Mutating an antibody Fv against a DUF2922 protein

The target is a DUF2922 domain-containing protein from a Clostridiales bacterium.

Target sequence: METRLEMIFKTGAGRKFRLTLDNPRPDLDPSEIQAAMNLIISKNLFAVDGDVTEIDSAHIITTQTEPVEFI

Starting Fv, with heavy (HC) and light (LC) chains each numbered sequentially: VH: QVQLVQSGAEVKKPGASVKVSCKASGYGSTDYIINWVRQAPGQGLEWMGWILLSLGLPNYAQKVQGRVTMTADTSTSTAYMDLRSLRSDDTAVYYCARESESNYAGALAVWGQGTTVTVSS VL: DIVMTQTPLSLSVTPGQPASISCKSSQSRVDSDGNTYLYWYLQKPGQPPQLLIYKNSYRFSGVPDRFSGSGSGTDFTLKISRVEAEDVGIYYCMQRVGDRLTFGQGTKVEIK

The two are predicted to dock like this:
Amino acid sequence: METRLEMIFKTGAGRKFRLTLDNPRPDLDPSEIQAAMNLIISKNLFAVDGDVTEIDSAHIITTQTEPVEFI
Amino acid sequence: QVQLVQSGAEVKKPGASVKVSCKASGYGSTDYIINWVRQAPGQGLEWMGWILLSLGLPNYAQKVQGRVTMTADTSTSTAYMDLRSLRSDDTAVYYCARESESNYAGALAVWGQGTTVTVSS
Amino acid sequence: DIVMTQTPLSLSVTPGQPASISCKSSQSRVDSDGNTYLYWYLQKPGQPPQLLIYKNSYRFSGVPDRFSGSGSGTDFTLKISRVEAEDVGIYYCMQRVGDRLTFGQGTKVEIK
């Protein structure tokens, strides 16, 4: 099972900025994700047009592969 | 008072990998950013990137893109820098460094002692 | 990428005399908050770098007042009003632009 964390921000230019993290810690809770996203905003850690200004959304995306058994 | 303690010196052959650790002590928070900076013998400082510890979210300098992986272990407050496909010009002292206060974005106020990596055949 | 160019690359100073180090950026950047994110570090022999000046002109905690930073646009200066033996080492300017940091090549300061 493969997992990704998708973090989506709004910018001051009216666009969205997306960050993706592969295989995040399995014990990450929503408050930790929110705190990290707020830190990314407050420290202005990324150079994007209009700066990163607010949280839009975050998603945990899980992908599974199940084998098909043939007799 | 925050301190950064790095792993010991490494000697590697070309083509190998090295993983340097940087343990933060004297604080309990994982919401800090750790920067990695290297210095080849007799050369200046070269920024390699940073990692946001709480998520393990890295951001790499262009020059090292594709050969470096930065990770974090929040349970031990430890950042790691893994450099692959080593070349002789990767011989350097590798430092971790962080900000000491909010609003000091990019100000590297706390430095580790450095980890010497020697790449020789 | 931004290039930071320091001059001189080496400086030999009589104790008690002033010293001045220039740092030029290939690109002027004032952040969205109106600040210039320009920093100065000293690396003493055998030690990691230490922060001296942040945001162009502010001395970091514990830094003597003989150190001062100034400048604007692409041209920045670190001044030492009276060089002491403990000031020996390599001085680096650094600029933060967005999510990236860039160091100058360094200026070695020696005592005569």
């Amino acid at each position: 099972m493969e997992t990704r964390l998708e973090m989506i921000f709004k910018t001051g230019a009216g666009r969205k900025f997306r960050l993706t993290l592969d295989n995040p810690r399995p014990d990450l809770d929503p408050s930790e994700i929110q705190a990290a996203m707020n830190l990314i905003i407050s420290k202005n850690l990324f150079a994007v047009d209009g700066d990163v200004t607010e949280i839009d959304s975050a998603h945990i995306i899980t992908t599974q592969t199940e084998p098909v058994e043939f007799i | 008072q925050v301190q950064l303690v790095q792993s010991g010196a490494e000697v590697k052959k070309p083509g190998a990998s090295v993983k340097v650790s940087c343990k933060a002590s004297g604080y309990g928070s994982t919401d800090y950013i750790i920067n990695w900076v290297r210095q080849a013998p007799g050369q200046g400082l070269e920024w390699m990137g940073w990692i946001l510890l709480s998520l393990g979210l890295p951001n790499y300098a262009q020059k090292v893109q594709g050969r470096v992986t930065m990770t974090a272990d929040t349970s031990t407050s430890t950042a790691y820098m893994d450099l692959r496909s080593l070349r002789s010009d990767d011989t350097a002292v590798y430092y971790c460094a962080r900000e000491s206060e909010s609003n000091y974005a990019g100000a590297l106020a706390v430095w580790g002692q450095g980890t010497t990596v020697t790449v020789s055949s | 990428d931004i290039v930071m160019t320091q001059t001189p690359l080496s400086l030999s100073v009589t104790p008690g005399q002033p010293a001045s180090i220039s740092c030029k950026s290939s690109q002027s950047r004032v952040d969205s908050d109106g600040n210039t994110y320009l920093y100065w570090y000293l690396q003493k022999p055998g030690q990691p770098p230490q922060l001296l000046i942040y945001k162009n002109s502010y001395r970091f905690s514990g830094v003597p007042d003989r150190f001062s930073g100034s400048g604007s646009g692409t041209d920045f200066t670190l001044k030492i009003s009276r060089v002491e033996a403990e000031d020996v080492g390599i001085y680096y300017c650094m600029q933060r632009v967005g999510d990236r940091l860039t160091f100058g090549q360094g200026t070695k300061v020696e005592i005569k």

Every structure here, and every gain, loss or lack of change, is computed rather than measured.

What does LC S32→R/D99→M do to the starting design? Predicted binding is about the same, so the start remains the current lead. In CDR-L1, S32 hydrogen-bonds to target D51, whereas arginine only grazes it despite the opposite charge. In CDR-L3, methionine gives up the aspartate's contact with target F46. Neither original contact seems essential.

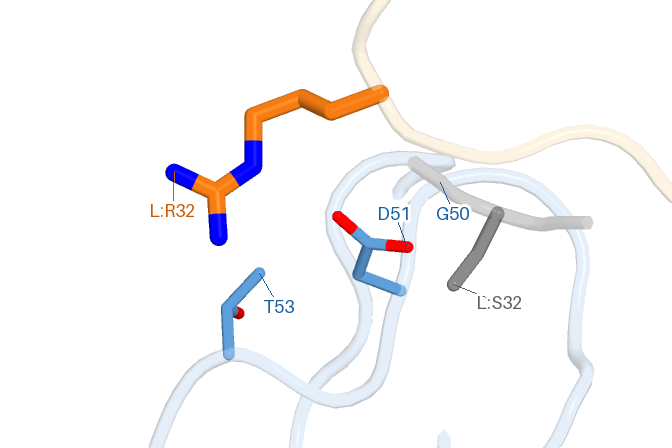
LC S32→R near target G50, D51 and T53, with the old binder overlaid on the new pose, the old side chain gray, the new orange and the target blue. Dashes in these pictures mark polar contacts in a single prediction; the description keeps to bonds found in a majority of the models.

How does HC L52→V/L57→Y in CDR-H2 fare? It is predicted to be harmless but no improvement, and is not kept. Tyrosine rests against target M7, L19 and L21, which L57 only brushed, while the shorter valine loosens the contact with target I40. A gain and a loss may cancel.

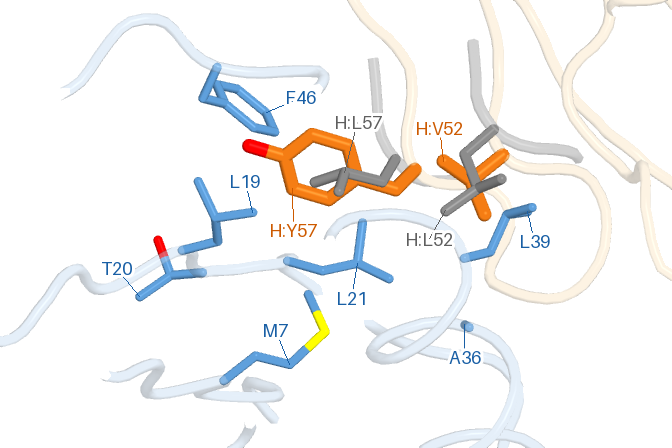
HC L52→V/L57→Y beside target M7, L19, L21, A36 and L39.

What about HC L55→I with LC D99→S? Predicted binding is stronger, and this mutant becomes the current lead. In CDR-H2, isoleucine meets the same hydrophobic target residues as leucine: M7, L28 and A36. LC S99 trades packing against target F46 for a backbone-to-backbone hydrogen bond with target L45, while LC S32 loses its bond to target D51. Either mutation could supply the benefit.

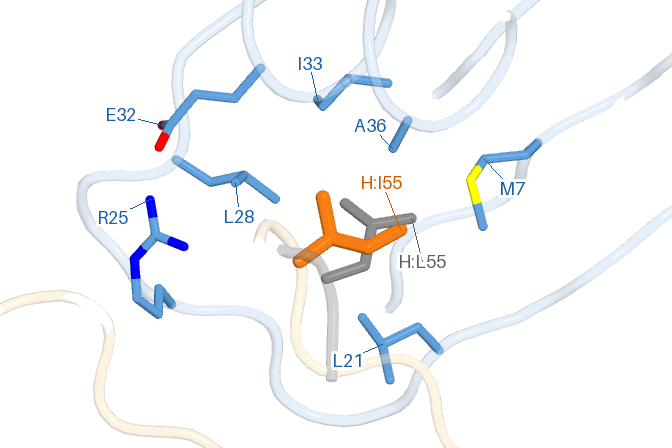
HC L55→I among target M7, L28 and A36.

What follows from HC S54→W with LC G98→K? The modelled interaction gets much weaker. The CDR-H2 tryptophan keeps the backbone bond to target R25, bonds to the target E32 backbone and lies against A35. The CDR-L3 lysine reaches target F46 and A47 and forms a salt bridge with D51. These added contacts do not explain the loss.

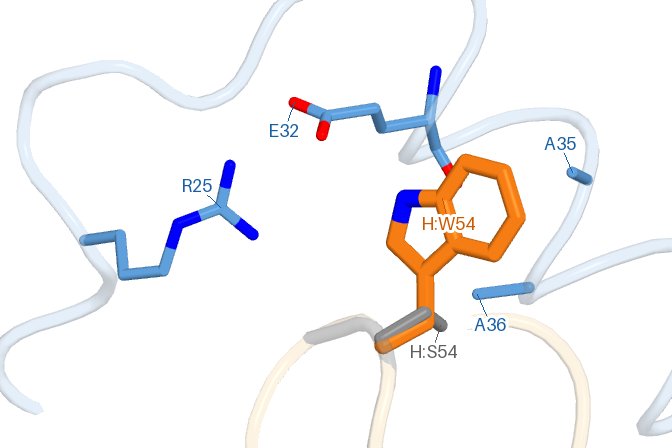
HC S54→W with target R25, E32, A35 and A36.

How does HC S54→G/I55→R compare? It is expected to reduce affinity greatly. Glycine loses the bond to target R25, and arginine leaves target M7 and L28 to lie against A36 and L39 in a different pose. A charge probably suits that hydrophobic patch poorly, though glycine may also loosen the loop.

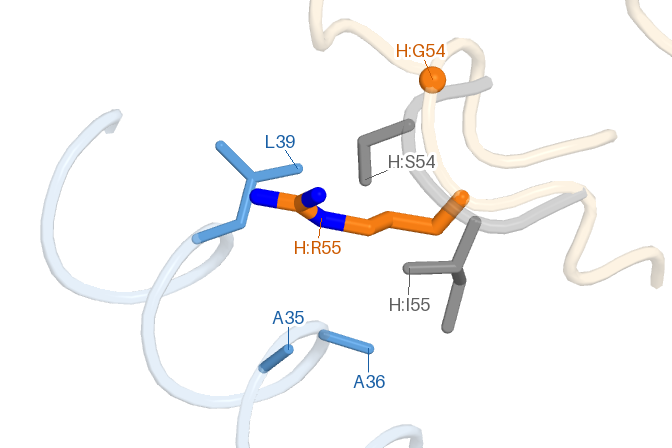
HC S54→G/I55→R near target A35, A36 and L39, with the old binder overlaid on the new pose.

What happens with HC E99→D and LC R96→L? Predicted binding holds steady, and the current lead stays. The shorter acid in CDR-H3 retains the salt bridge to target K43, suggesting that charge matters more than length. In CDR-L3, R96 has only glancing contacts in the current lead, so leucine forfeits little.

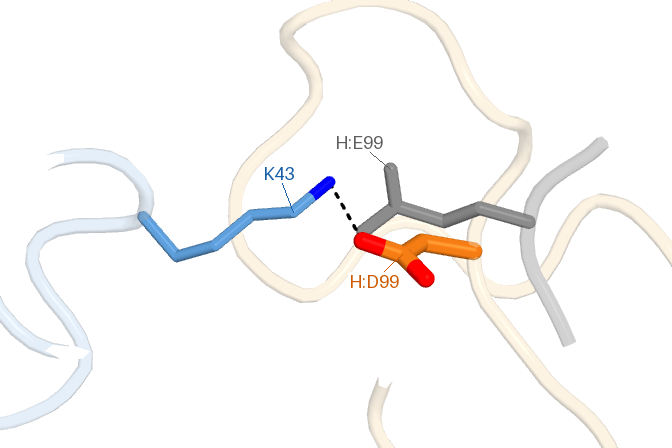
HC E99→D beside target K43.

What does HC I33→K/L52→F/L57→W do? It is predicted to be very harmful. The original residues, in CDR-H1 and CDR-H2, cover target L45, A36, I40, M7 and L21. The mutant cannot be placed reliably, so a buried charge or crowding by the larger rings remains conjecture.

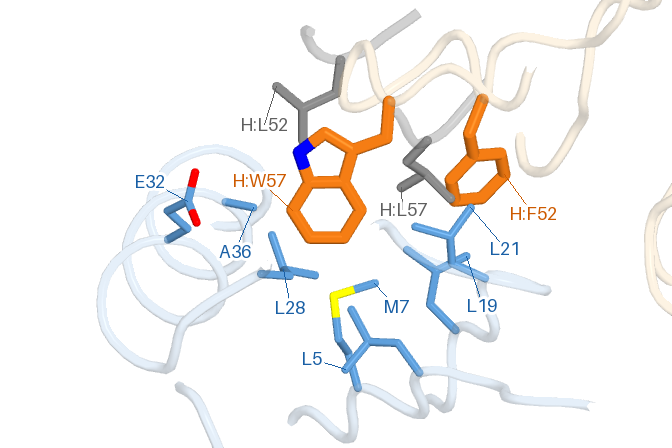
HC L52→F/L57→W in an uncertain placement near target M7, L19, L21 and A36.

How about HC D31→A/L57→F? This pair is expected to enhance affinity and joins the current lead. Phenylalanine keeps leucine's contacts with target M7 and L21 and adds L19, plausibly covering these nonpolar strand residues better. In CDR-H1, alanine removes a charge that skimmed target A35 and L39, which may also help.

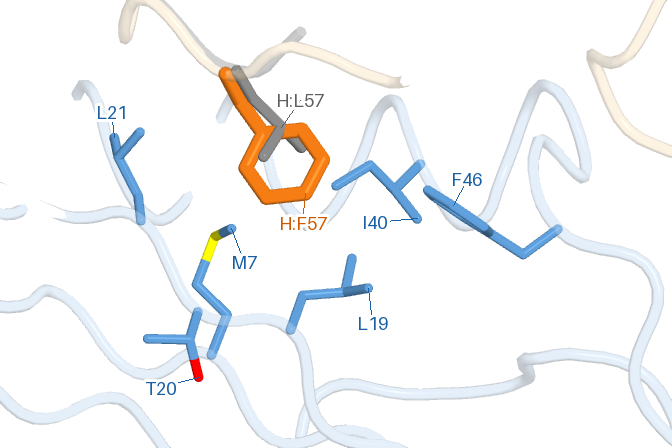
HC L57→F with target M7, L19, L21 and F46.

What comes of HC S54→D/G56→E in CDR-H2? Predicted binding is far weaker. Contacts change little: position 54 keeps its backbone bond to target R25, and E56 only brushes target L21 and R25. Acids beside a hydrophobic patch may be costly to strip of water. LC D33 also ends up near the like charge of target D51.

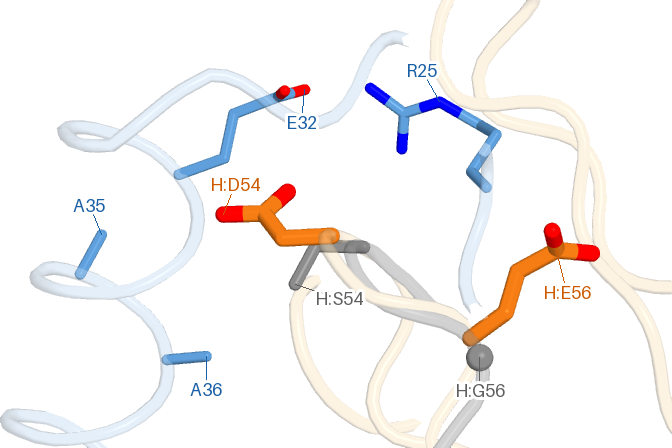
HC S54→D/G56→E near target R25, E32, A35 and A36.

What is the effect of HC I33→L with LC R96→E/V97→Y? The modelled interaction gets stronger, and all three mutations are carried forward. The CDR-L3 tyrosine settles against target A47, which valine hardly reached. HC L33 retains target L45 but not L39, and LC E96 loses arginine's bond to the target K43 backbone. Framework residue HC T74 gains a hydrogen bond to target R25. No single mutation can be credited.

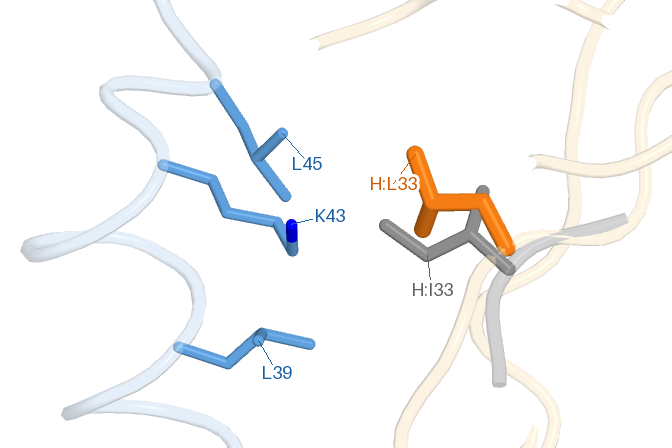
HC I33→L beside target L39, K43 and L45.

How does LC G98→N/S99→D in CDR-L3 turn out? A large reduction in affinity is expected. N98 now lies against target A47, while LC Y97 loses that contact. D99 still bonds to the target L45 backbone but lacks serine's packing there. The loop may fit less well as a whole.

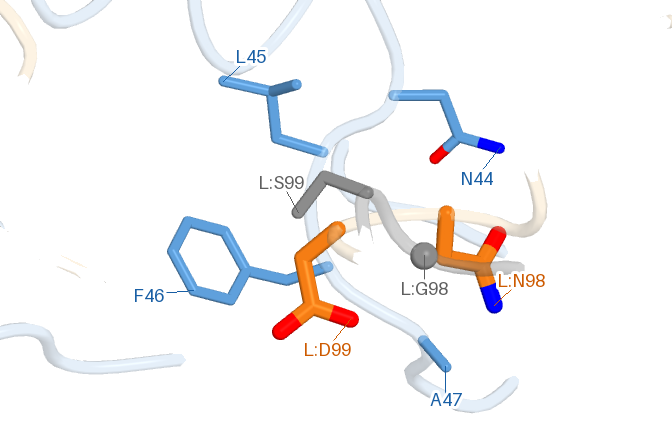
LC G98→N/S99→D along target N44, L45, F46 and A47.

What about HC L52→W/G56→M/F57→H? The modelled interaction gets far weaker. In the current lead, L52 sits against target A36 and L39, and F57 spans target M7, L19, L21 and F46. Extra bulk and a more polar ring could spoil that fit, but the mutant has no trustworthy pose to show it.

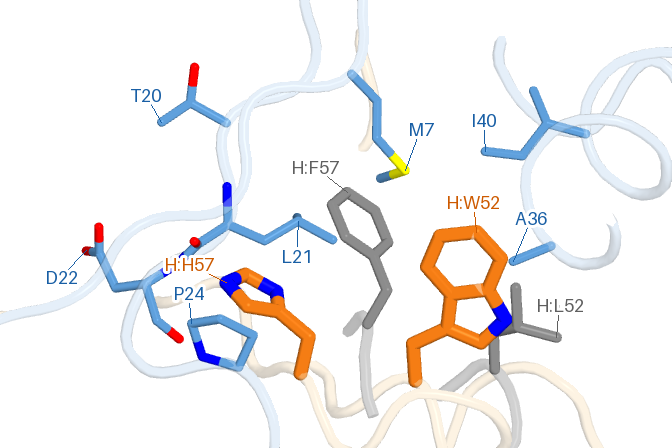
HC L52→W/F57→H in an uncertain placement near target M7, L21, A36 and I40.

What happens with HC F57→E and LC S32→R? Predicted binding is much weaker. Of phenylalanine's partners, glutamate retains only target L19, while arginine gains a salt bridge to target D51. Since LC S32→R was tolerated in an earlier pair, the likelier cause is the charge placed on the hydrophobic strands.

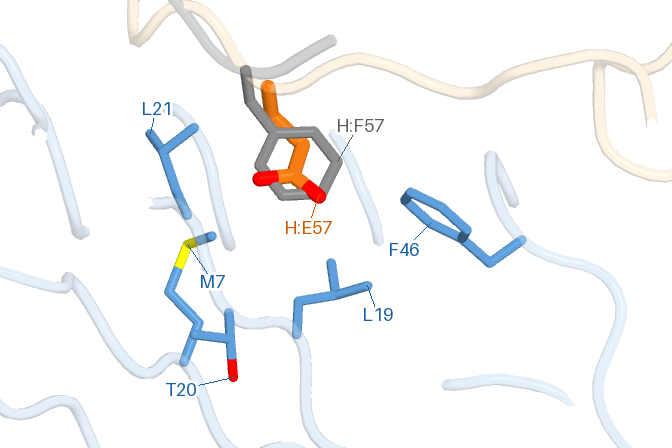
HC F57→E facing target M7, L19, L21 and F46.

How does HC E99→D with LC D33→K/Y97→F compare? Expected affinity is essentially unchanged, and the mutations are not adopted. Aspartate keeps the salt bridge to target K43, and phenylalanine contacts target A47 without tyrosine's hydroxyl. The CDR-L1 lysine adds a salt bridge to target D51, with no evident net benefit.

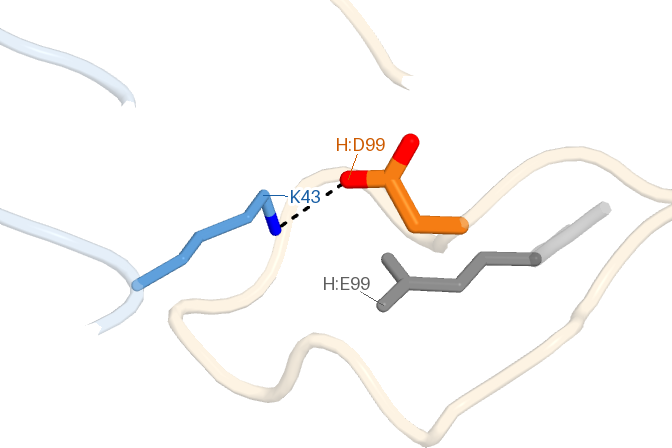
HC E99→D next to target K43.

What does HC A31→D/I55→L do? Restoring these starting residues is predicted to be strongly harmful. Leucine still meets target M7, L28 and A36, and aspartate grazes target A35 and L39, but the pose shifts. Side-chain branching or the returning charge may alter how the Fv sits, and this pair cannot separate them.

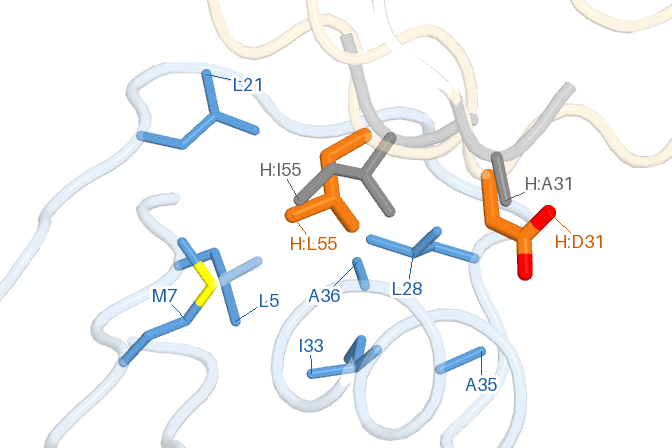
HC A31→D/I55→L with target M7, L28, A35 and A36.

What follows from HC A31→V with LC L101→G? The pair is predicted to be harmless, leaving the current lead in place. HC A31 only skims target L39, and valine makes no lasting contact. LC position 101, in CDR-L3, has none before or after, which may explain the tolerance.

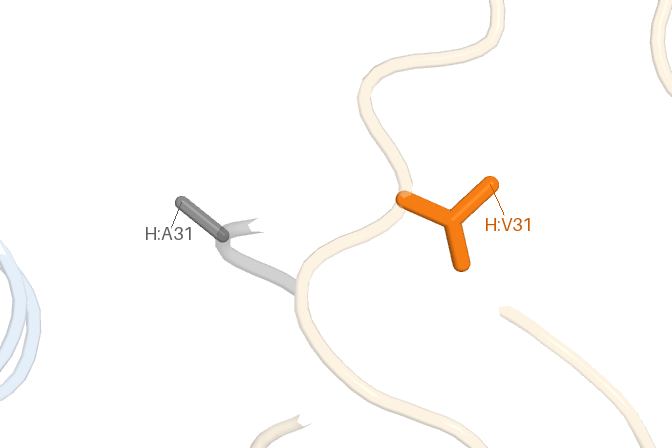
HC A31→V, with the old binder overlaid on the new pose and no target residue near enough to draw.

How does LC Y97→F/G98→F fare? The modelled interaction is about as strong as before, and the pair is not kept. F97 loses contact with target A47, while F98 covers target N44, F46 and A47, which glycine scarcely reached. One ring may be standing in for the other.

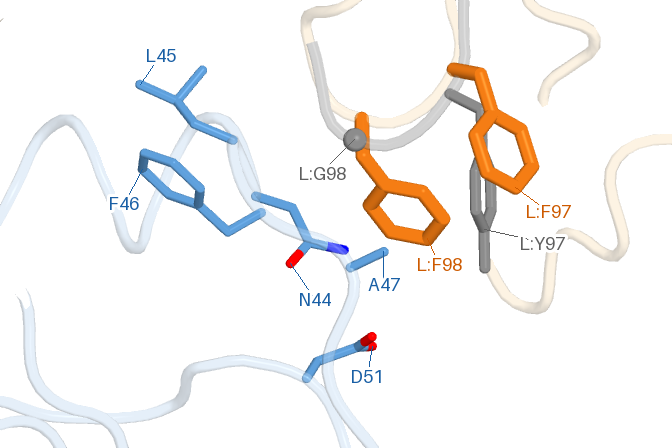
LC Y97→F/G98→F near target N44, F46 and A47.

The best design carries HC D31→A/I33→L/L55→I/L57→F and LC R96→E/V97→Y/D99→S. Its predicted binding is far stronger than that of the start, and its interface is modelled with confidence.

Final sequence: VH: QVQLVQSGAEVKKPGASVKVSCKASGYGSTAYLINWVRQAPGQGLEWMGWILLSIGFPNYAQKVQGRVTMTADTSTSTAYMDLRSLRSDDTAVYYCARESESNYAGALAVWGQGTTVTVSS VL: DIVMTQTPLSLSVTPGQPASISCKSSQSRVDSDGNTYLYWYLQKPGQPPQLLIYKNSYRFSGVPDRFSGSGSGTDFTLKISRVEAEDVGIYYCMQEYGSRLTFGQGTKVEIK

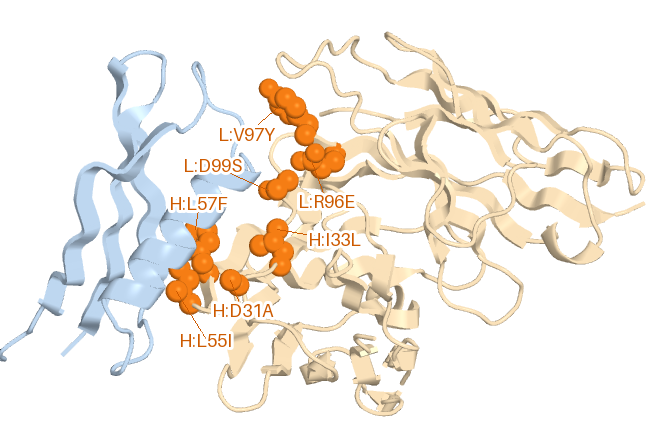
The final complex, with the target pale blue, the binder pale orange and side chains that differ from the start as orange spheres.

The predictions favor a hydrophobic CDR-H2: HC L52 against target A36 and L39, HC I55 against target M7, L28 and A36, and HC F57 across target M7, L19, L21 and F46. Nonpolar HC L33 and W50 together cover the target loop at L45 and F46. CDR-L3 meets that loop with a small serine at LC 99, bonded to the target L45 backbone, and an aromatic ring at LC 97 or 98 against target A47. Target K43 pairs with an acid of either length at HC 99 and hydrogen-bonds to HC N103, while HC T74 bonds to target R25.

The predictions disfavor mutants with charges at HC 54 to 57 or large rings at HC 52 or 54, although all of these came with other mutations. Salt bridges to target D51 never accompany a predicted gain, so preserving the hydrophobic fit looks more promising than adding charge pairs.